# Side-chain replacements in an antibody Fv modelled against guanylate kinase

The starting design was an antibody Fv set against a surface loop, and the adjoining strand and helices, of guanylate kinase from Actinomycetota. All structures and binding outcomes described here came from computation, and none was measured.

Target sequence: MGSSTAKPVFVITGTSGEGKSTLARRLVERMPELQLAVSATTRPQRPGEVDGRDYWFISEDEFDRRLGEDDFLEWVELPWGPGYRSGTLLSEIERIRGKGRAPLLEIETTGALAVHDRVPGAVTIFVTAPSREELEKRLRSRATENEGEIEERLDAAEQQLELESAFDHRIVNDDFERAFSELEEIVRGDLECAGTIPARDPSTR

Starting design: VH: EVQLVQSGAEVKKPGASVKVSCKASGYTFTRHDIHWVRQAPGQGLEWMGRINPEYDVTNYAQKFQGRVTMTRDTSISTAYMELSRLRSDDTAVYYCARELQAYWGQGTLVTVSS VL: QSVLTQPPSVSEAPRQRVTISCSGSSSNFEDIDMHWYQQLPGKAPKLLIYYNDERLAGVSDRFSGSKSGTSASLAISGLQSEDEADYYCAAEIDDNINVVFGGGTKLTVL

The two are predicted to dock like this:
Amino acid sequence: MGSSTAKPVFVITGTSGEGKSTLARRLVERMPELQLAVSATTRPQRPGEVDGRDYWFISEDEFDRRLGEDDFLEWVELPWGPGYRSGTLLSEIERIRGKGRAPLLEIETTGALAVHDRVPGAVTIFVTAPSREELEKRLRSRATENEGEIEERLDAAEQQLELESAFDHRIVNDDFERAFSELEEIVRGDLECAGTIPARDPSTR
Amino acid sequence: EVQLVQSGAEVKKPGASVKVSCKASGYTFTRHDIHWVRQAPGQGLEWMGRINPEYDVTNYAQKFQGRVTMTRDTSISTAYMELSRLRSDDTAVYYCARELQAYWGQGTLVTVSS
Amino acid sequence: QSVLTQPPSVSEAPRQRVTISCSGSSSNFEDIDMHWYQQLPGKAPKLLIYYNDERLAGVSDRFSGSKSGTSASLAISGLQSEDEADYYCAAEIDDNINVVFGGGTKLTVL
Repeated sequence: MGSSTAKPVFVITGTSGEGKSTLARRLVERMPELQLAVSATTRPQRPGEVDGRDYWFISEDEFDRRLGEDDFLEWVELPWGPGYRSGTLLSEIERIRGKGRAPLLEIETTGALAVHDRVPGAVTIFVTAPSREELEKRLRSRATENEGEIEERLDAAEQQLELESAFDHRIVNDDFERAFSELEEIVRGDLECAGTIPARDPSTR
Repeated sequence: EVQLVQSGAEVKKPGASVKVSCKASGYTFTRHDIHWVRQAPGQGLEWMGRINPEYDVTNYAQKFQGRVTMTRDTSISTAYMELSRLRSDDTAVYYCARELQAYWGQGTLVTVSS
Repeated sequence: QSVLTQPPSVSEAPRQRVTISCSGSSSNFEDIDMHWYQQLPGKAPKLLIYYNDERLAGVSDRFSGSKSGTSASLAISGLQSEDEADYYCAAEIDDNINVVFGGGTKLTVL
């Protein structure tokens, strides 16, 4: 029943090229308590894509209808096309929860912030590259770069850290297996707190 | 009607910064990303980044990370692109665009010379 | 050194057909859609084709797009002098976070 302890929503987001899709797929393979949410989109289905697996391919009129019914958890307009849109339906969240599973969203940063604002208790996880501290150590140890180039790289790292601070957890994908273990621990811990899975025996760590 | 009107041309010295504005009208400003694209004289288009005005979320092309800052003021429906530590190869026309679709600003020429 | 490679220029006679290619640098581009822009001299870019082969409303049916594997093509039939422009392909990469443009192709109508 839809109790006050409804299964938590997890969001994986991040910036370019950090393997978040691969982390998300492996997580749902390892944790049957999770299910990856399928986004809805109004863009045309590509050859090889499967409706209901890759996306829920819906019409612009259907998107508008559901938007008017407040059935979108988050949505964005795509940069190309006549105004194509994509988003996560609340009915998709309900569908996954109806199977006794916790929804996992793998979405871009704008959508992740919308979920954070709109879903109390949503767990947001930002996947990123190695930290500013590690970059700074490497740059200073090389001593041969000019001060301007070092300053640019440090400013880039600071811009990234500010974005990351908006999310509940940060994972550095420095080593895939290490990052995955950290991700799994975060998700498992929150599932245990929500009563979705039994708390682990402290003696096994 | 949807319009994006950019600030006027700028002449800057190396090492300085420039801030280009893009005033939007004719639509709900917070519902669409603003993209910034530049074009050096005689060269191709180069995507610099985007900003979501509702959440103030930015994504920058790696080349510009650390030198570019994209901001907005939702009270006046205006987006800004600031590029710091200018060098001569930053001389270009800078465009704002709503979603990279049909609506682009007129372009702002920034000249960096000593 | 764009990840999308276009020929620097093409030329063809009026009323003929020309194609402009755009090749992705890796096999990842097999699953990435291509978009096309026209830029007339002194003007902002104008979107023509999106998602490989969809034409923006108001764009002449003389323009068409296609994609095979990692390579996309823009075709222009019945060439007119007004078609002289620079043409760019574009795509989203890195999980639809970043945008890249091809190097551009200058079309000359002889």

Residues are numbered sequentially along each chain, not by an antibody numbering scheme. Binder residues carry the label VH or VL, and unlabelled residues belong to the target.

In the starting model, W80 of the target loop was surrounded by VH L100 and VL H35, Y37, L47, E92 and V99. CDR-H1 met the strand bearing W75 and E77, CDR-H2 lay against the helix bearing T110, and VL D33 formed a salt bridge with R46. The VH framework reached across to E152 and Q159. Each variant was built on the current lead, initially this design, and compared with it.

## VH N52D

Replacing VH N52 in CDR-H2 with aspartate was predicted to be severely damaging. The asparagine had rested against T110, and the variant could not be placed reliably on the target. Aspartate is almost the same size, so its charge was the likely problem.

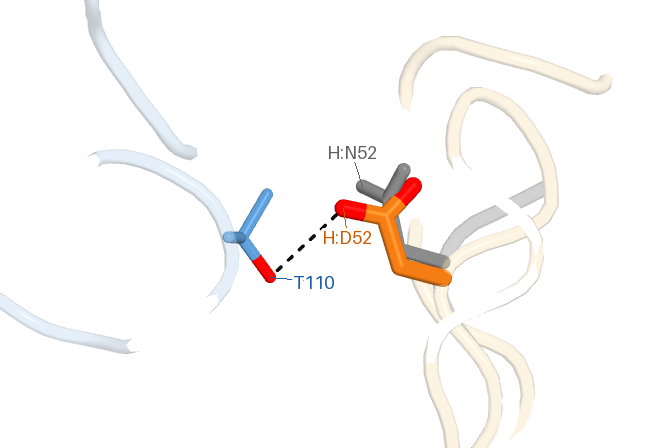
VH N52D beside T110, with the old side chain gray, the new one orange and target residues blue. Dashes in these pictures mark polar contacts in a single prediction; a bond that most other predictions lack is treated as absent in the text.

## VH L100D

With VH L100D in CDR-H3, predicted affinity fell steeply. The leucine had lain against W80, and no dependable binding mode emerged without it. The replacement removed a hydrophobic contact and put a second acid next to VH E99, already close to E77, which may have crowded too much negative charge together.

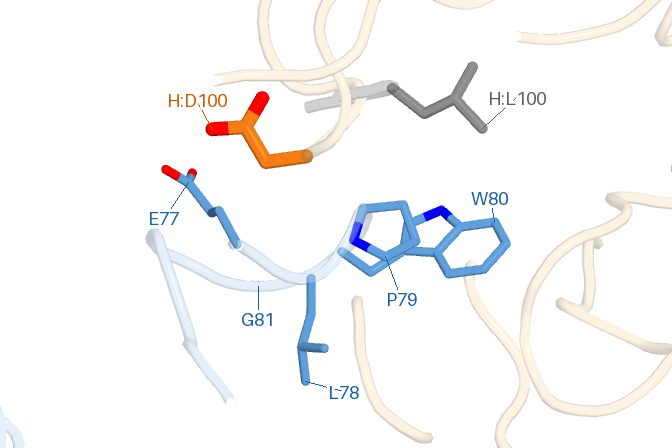
VH L100D laid onto the earlier design's pose, with E77 and the L78–G81 stretch.

## VH Q101F

The neighbouring CDR-H3 replacement VH Q101F made the modelled interaction much weaker. Glutamine had hydrogen-bonded to E77 and the L78 backbone while touching P79. The variant's placement was uncertain, plausibly because this arrangement relied on bonds that a phenyl ring cannot make.

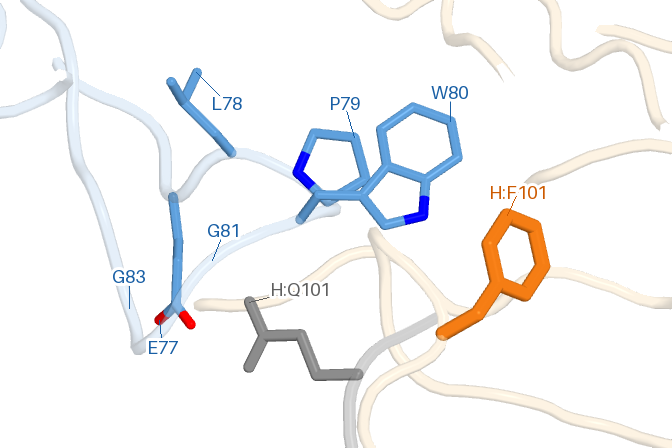
VH Q101F laid onto the earlier design's pose, near E77, L78, P79 and W80.

## VL Y51E

VL Y51E in CDR-L2 was predicted to be very harmful. Tyrosine had spread across R43, W80 and Y84, whereas the variant had no clear position on the target. Glutamate might in principle pair with an arginine, but it offers little surface to aromatic neighbours.

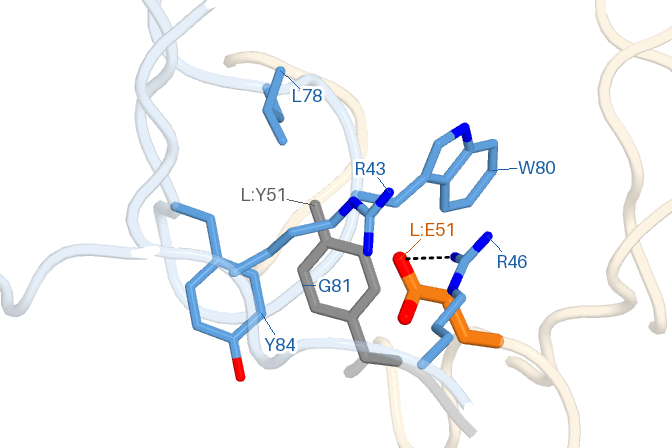
VL Y51E with R43, R46, W80 and Y84.

## VL H35W

Predicted affinity dropped sharply for VL H35W in CDR-L1. Histidine had formed part of the wall around W80, and the modelling gave no trustworthy complex with tryptophan there. The larger ring probably took up space needed by the target's own tryptophan.

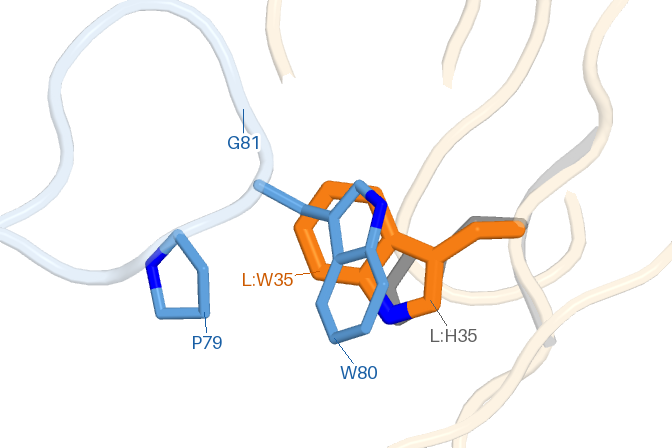
VL H35W laid onto the earlier design's pose, beside P79, W80 and G81.

## VL Y51V

VL Y51V was predicted to be highly damaging, again leaving the binding mode unresolved. Valine is hydrophobic but probably too short to cover R43, W80 and Y84 as tyrosine had. Together with the glutamate result, this suggested a need for a broad aromatic side chain.

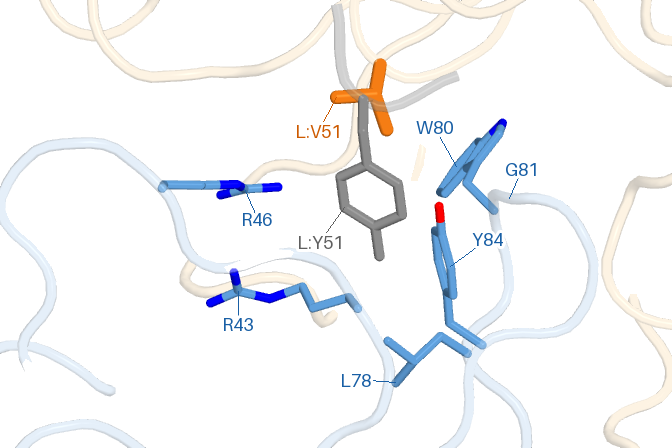
VL Y51V with R43, R46, W80 and Y84.

## VH E54S

VH E54S in CDR-H2 was predicted to be tolerated, with no real gain. Neither glutamate nor serine made lasting contact with the target. Nearby, VH Y55 picked up T110 while VH V57 lost L113, an apparently even exchange. The starting design remained the current lead.

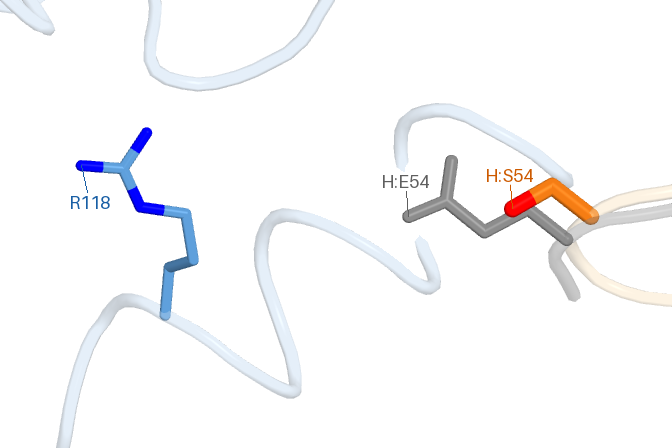
VH E54S and target R118.

## VH E54Y, E99G and L100D

Combining VH E54Y in CDR-H2 with VH E99G and L100D in CDR-H3 made the modelled interaction stronger, and this variant became the current lead.

The Fv shifted on the target. VH Y54 reached W75, where glutamate had made no steady contact. VH E99 had pressed against P79 and the like-charged E77, while glycine only grazed that stretch. VH D100 gave up leucine's contact with W80, met P82 and hydrogen-bonded through its backbone to E77, although their charges lay close. Elsewhere, VH R31 left W75 for L67 and a salt bridge with D64, and VH Y60 lost Q159.

Removing the acid at VH 99 may have made room for one at VH 100, which had been so costly alone. The gain could not be assigned to any single replacement.

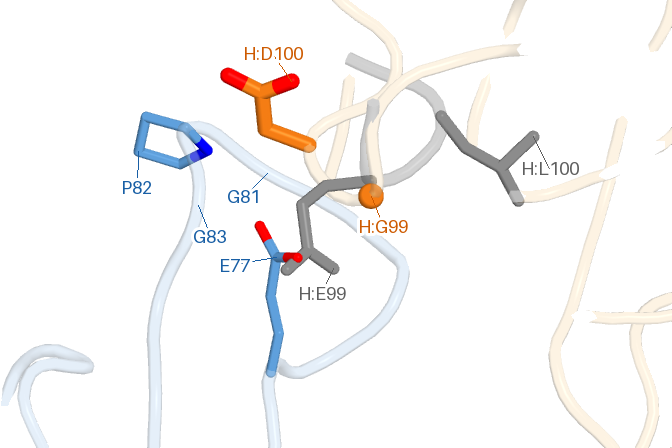
VH E99G and L100D near E77, G81, P82 and G83, with the old binder laid onto the new pose.

## VL N98S

Predicted affinity was essentially unchanged by VL N98S in CDR-L3. Neither side chain held a contact with the target, and a new hydrogen bond from VH Y55 to R118 brought no evident benefit. The replacement was not retained.

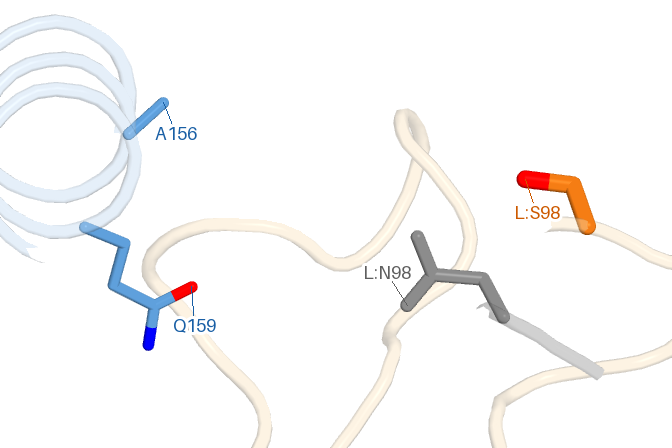
VL N98S with A156 and Q159.

## VH D56W

VH D56W in CDR-H2 was predicted to be harmful. Neither aspartate nor tryptophan engaged the target consistently, so the contacts did not explain the loss.

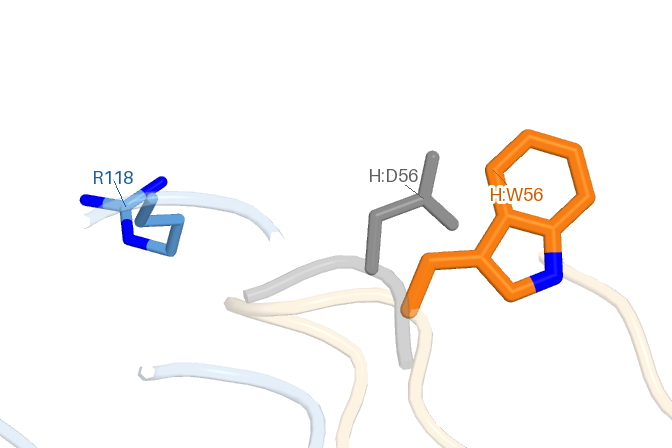
VH D56W and target R118.

## VH R50L

Exchanging VH R50 in CDR-H2 for leucine was predicted to be harmless, though no improvement. Arginine had only brushed P79 and T110, and leucine brushed T110 alone, while VH Y55 lost its hydrogen bond to the W75 backbone. The arginine seemed to contribute little in this design, but it stayed in the current lead.

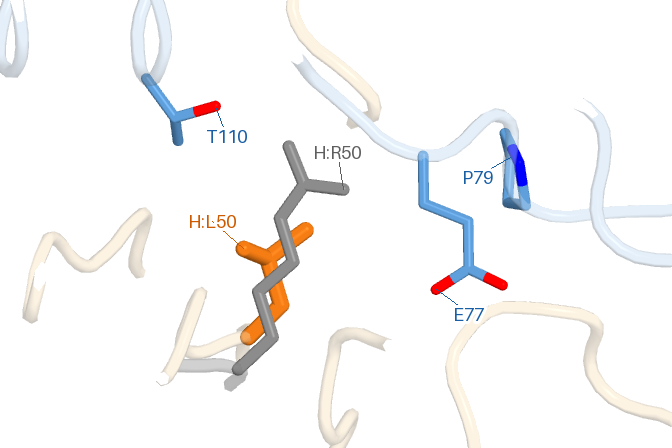
VH R50L with E77, P79 and T110.

## VH Q101F with the altered CDR-H3

Made in the current lead, VH Q101F was predicted to be advantageous and was carried forward. Here glutamine had touched W80 and hydrogen-bonded to the P79 backbone. Phenylalanine lay against both residues, whose rings suit a flat nonpolar partner.

VH R31 exchanged D64 and L67 for salt bridges with E60 and E77 and a hydrogen bond to the G83 backbone, while VH D100 lost its backbone bond to E77. The contrast with the earlier attempt probably reflected the shifted Fv, in which glutamine no longer bonded to E77 and L78. A replacement's value can depend on its surroundings.

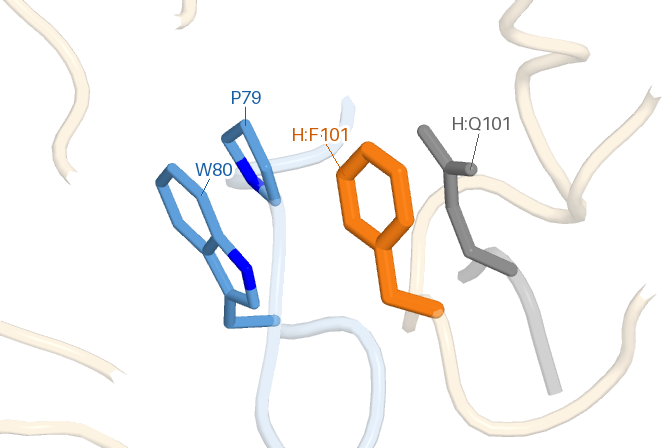
VH Q101F beside P79 and W80.

## VH D100L

Restoring leucine with VH D100L weakened the modelled interaction. Aspartate had only skimmed E77 and the W80–G83 stretch, whereas leucine contacted P79 and W80 and made backbone hydrogen bonds to both. However, VH R31 lost its links to E60, E77 and G83. The local gains apparently did not repay that loss, so aspartate was kept.

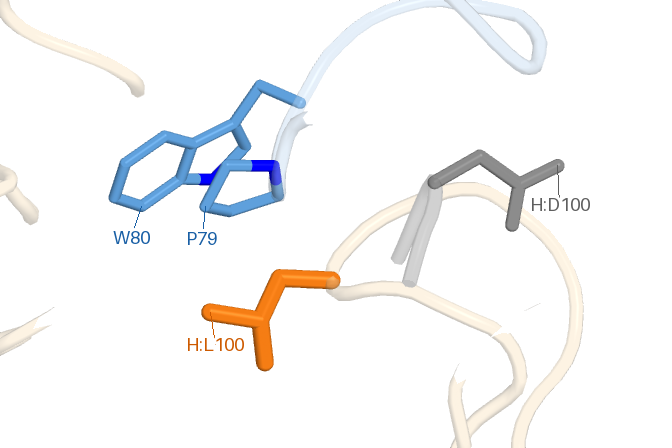
VH D100L beside P79 and W80, with the old binder laid onto the new pose.

## VH N52T

Predicted affinity rose with VH N52T in CDR-H2, which joined the current lead. Threonine sat against T110 just as asparagine had, so the contacts offered no direct explanation. A compact, uncharged side chain with a methyl group may fit this spot better, consistent with the earlier penalty for aspartate.

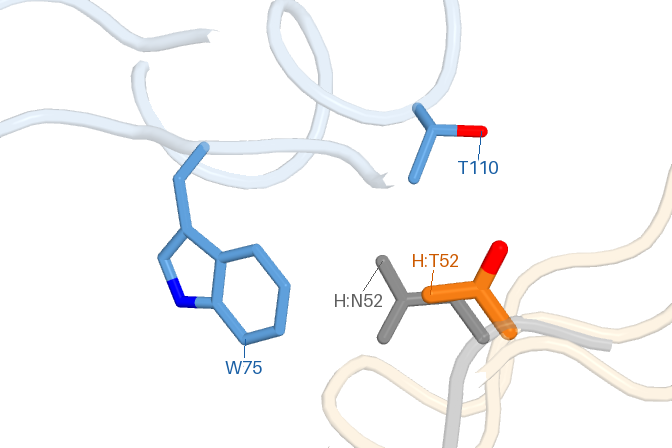
VH N52T with W75 and T110.

## VH Y55I

VH Y55I in CDR-H2 was predicted to be damaging. Tyrosine had contacted W75 and A114 and hydrogen-bonded to the W75 backbone. Isoleucine kept A114 and reached T110 but lost W75. Although VH Y54 took over the backbone bond, VH R31 again lost E60, E77 and G83. The tyrosine may therefore have helped to position the wider VH surface.

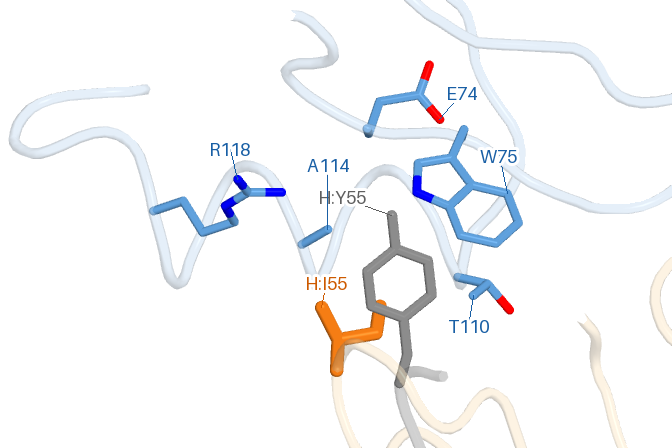
VH Y55I with W75, T110, A114 and their neighbours.

## VH Y55F, VL Y50R and VL A91S

The modelled interaction became far weaker when VH Y55F in CDR-H2 was combined with framework VL Y50R and VL A91S in CDR-L3.

Phenylalanine touched E74 and W75 but lacked tyrosine's backbone hydrogen bond and A114 contact. VL R50 kept P82, lost G81, and met W80, bonding to its backbone. VL S91, like alanine, scarcely reached W80. Despite new contacts from VH Y54 and VL Y51, the VH R31–E77 salt bridge and the VH T52–T110 contact disappeared. Losing the hydroxyl or placing a charge against the largely nonpolar loop could each have contributed, but their effects were not separated.

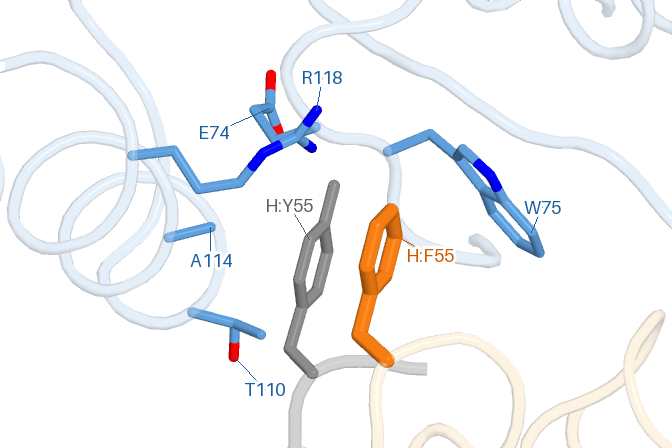
VH Y55F with E74, W75, T110 and A114.

## The final design

The best design carried VH N52T, E54Y, E99G, L100D and Q101F, with VL unchanged. Its interface was modelled with confidence, and its predicted affinity was far above that of the start.

Final design: VH: EVQLVQSGAEVKKPGASVKVSCKASGYTFTRHDIHWVRQAPGQGLEWMGRITPYYDVTNYAQKFQGRVTMTRDTSISTAYMELSRLRSDDTAVYYCARGDFAYWGQGTLVTVSS VL: QSVLTQPPSVSEAPRQRVTISCSGSSSNFEDIDMHWYQQLPGKAPKLLIYYNDERLAGVSDRFSGSKSGTSASLAISGLQSEDEADYYCAAEIDDNINVVFGGGTKLTVL

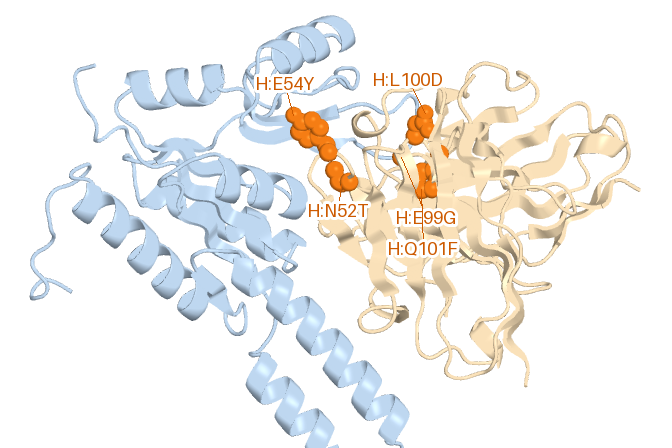
The final complex, with the target pale blue, the binder pale orange and side chains that differ from the start as orange spheres.

## What the predictions favor against this target

The predictions favor a close-fitting enclosure for P79 and W80, built from VH F101 and VL H35, L47, E92 and V99, with VL Y37 hydrogen-bonding to W80. Tyrosines at VL 50 and 51 cover G81, P82 and Y84. In CDR-H3, glycine at VH 99, aspartate at 100 and phenylalanine at 101 are favored as a set, since the last two each fared badly alone in the starting design.

Along the strand and helix, the models favor tyrosines at VH 54 and 55 against W75 and a small neutral residue at VH 52 against T110. VH R31 supplies positive charge to E60 and E77, and VL D33 supplies negative charge to R46. VH R50 also pairs with E108 in the final model, although it was replaceable in an earlier lead.

The predictions argue against an acid at VH 52, tryptophan at VL 35 or VH 56, loss of the aromatic ring at VL 51 or VH 55, and local gains that cost VH R31 its salt bridges.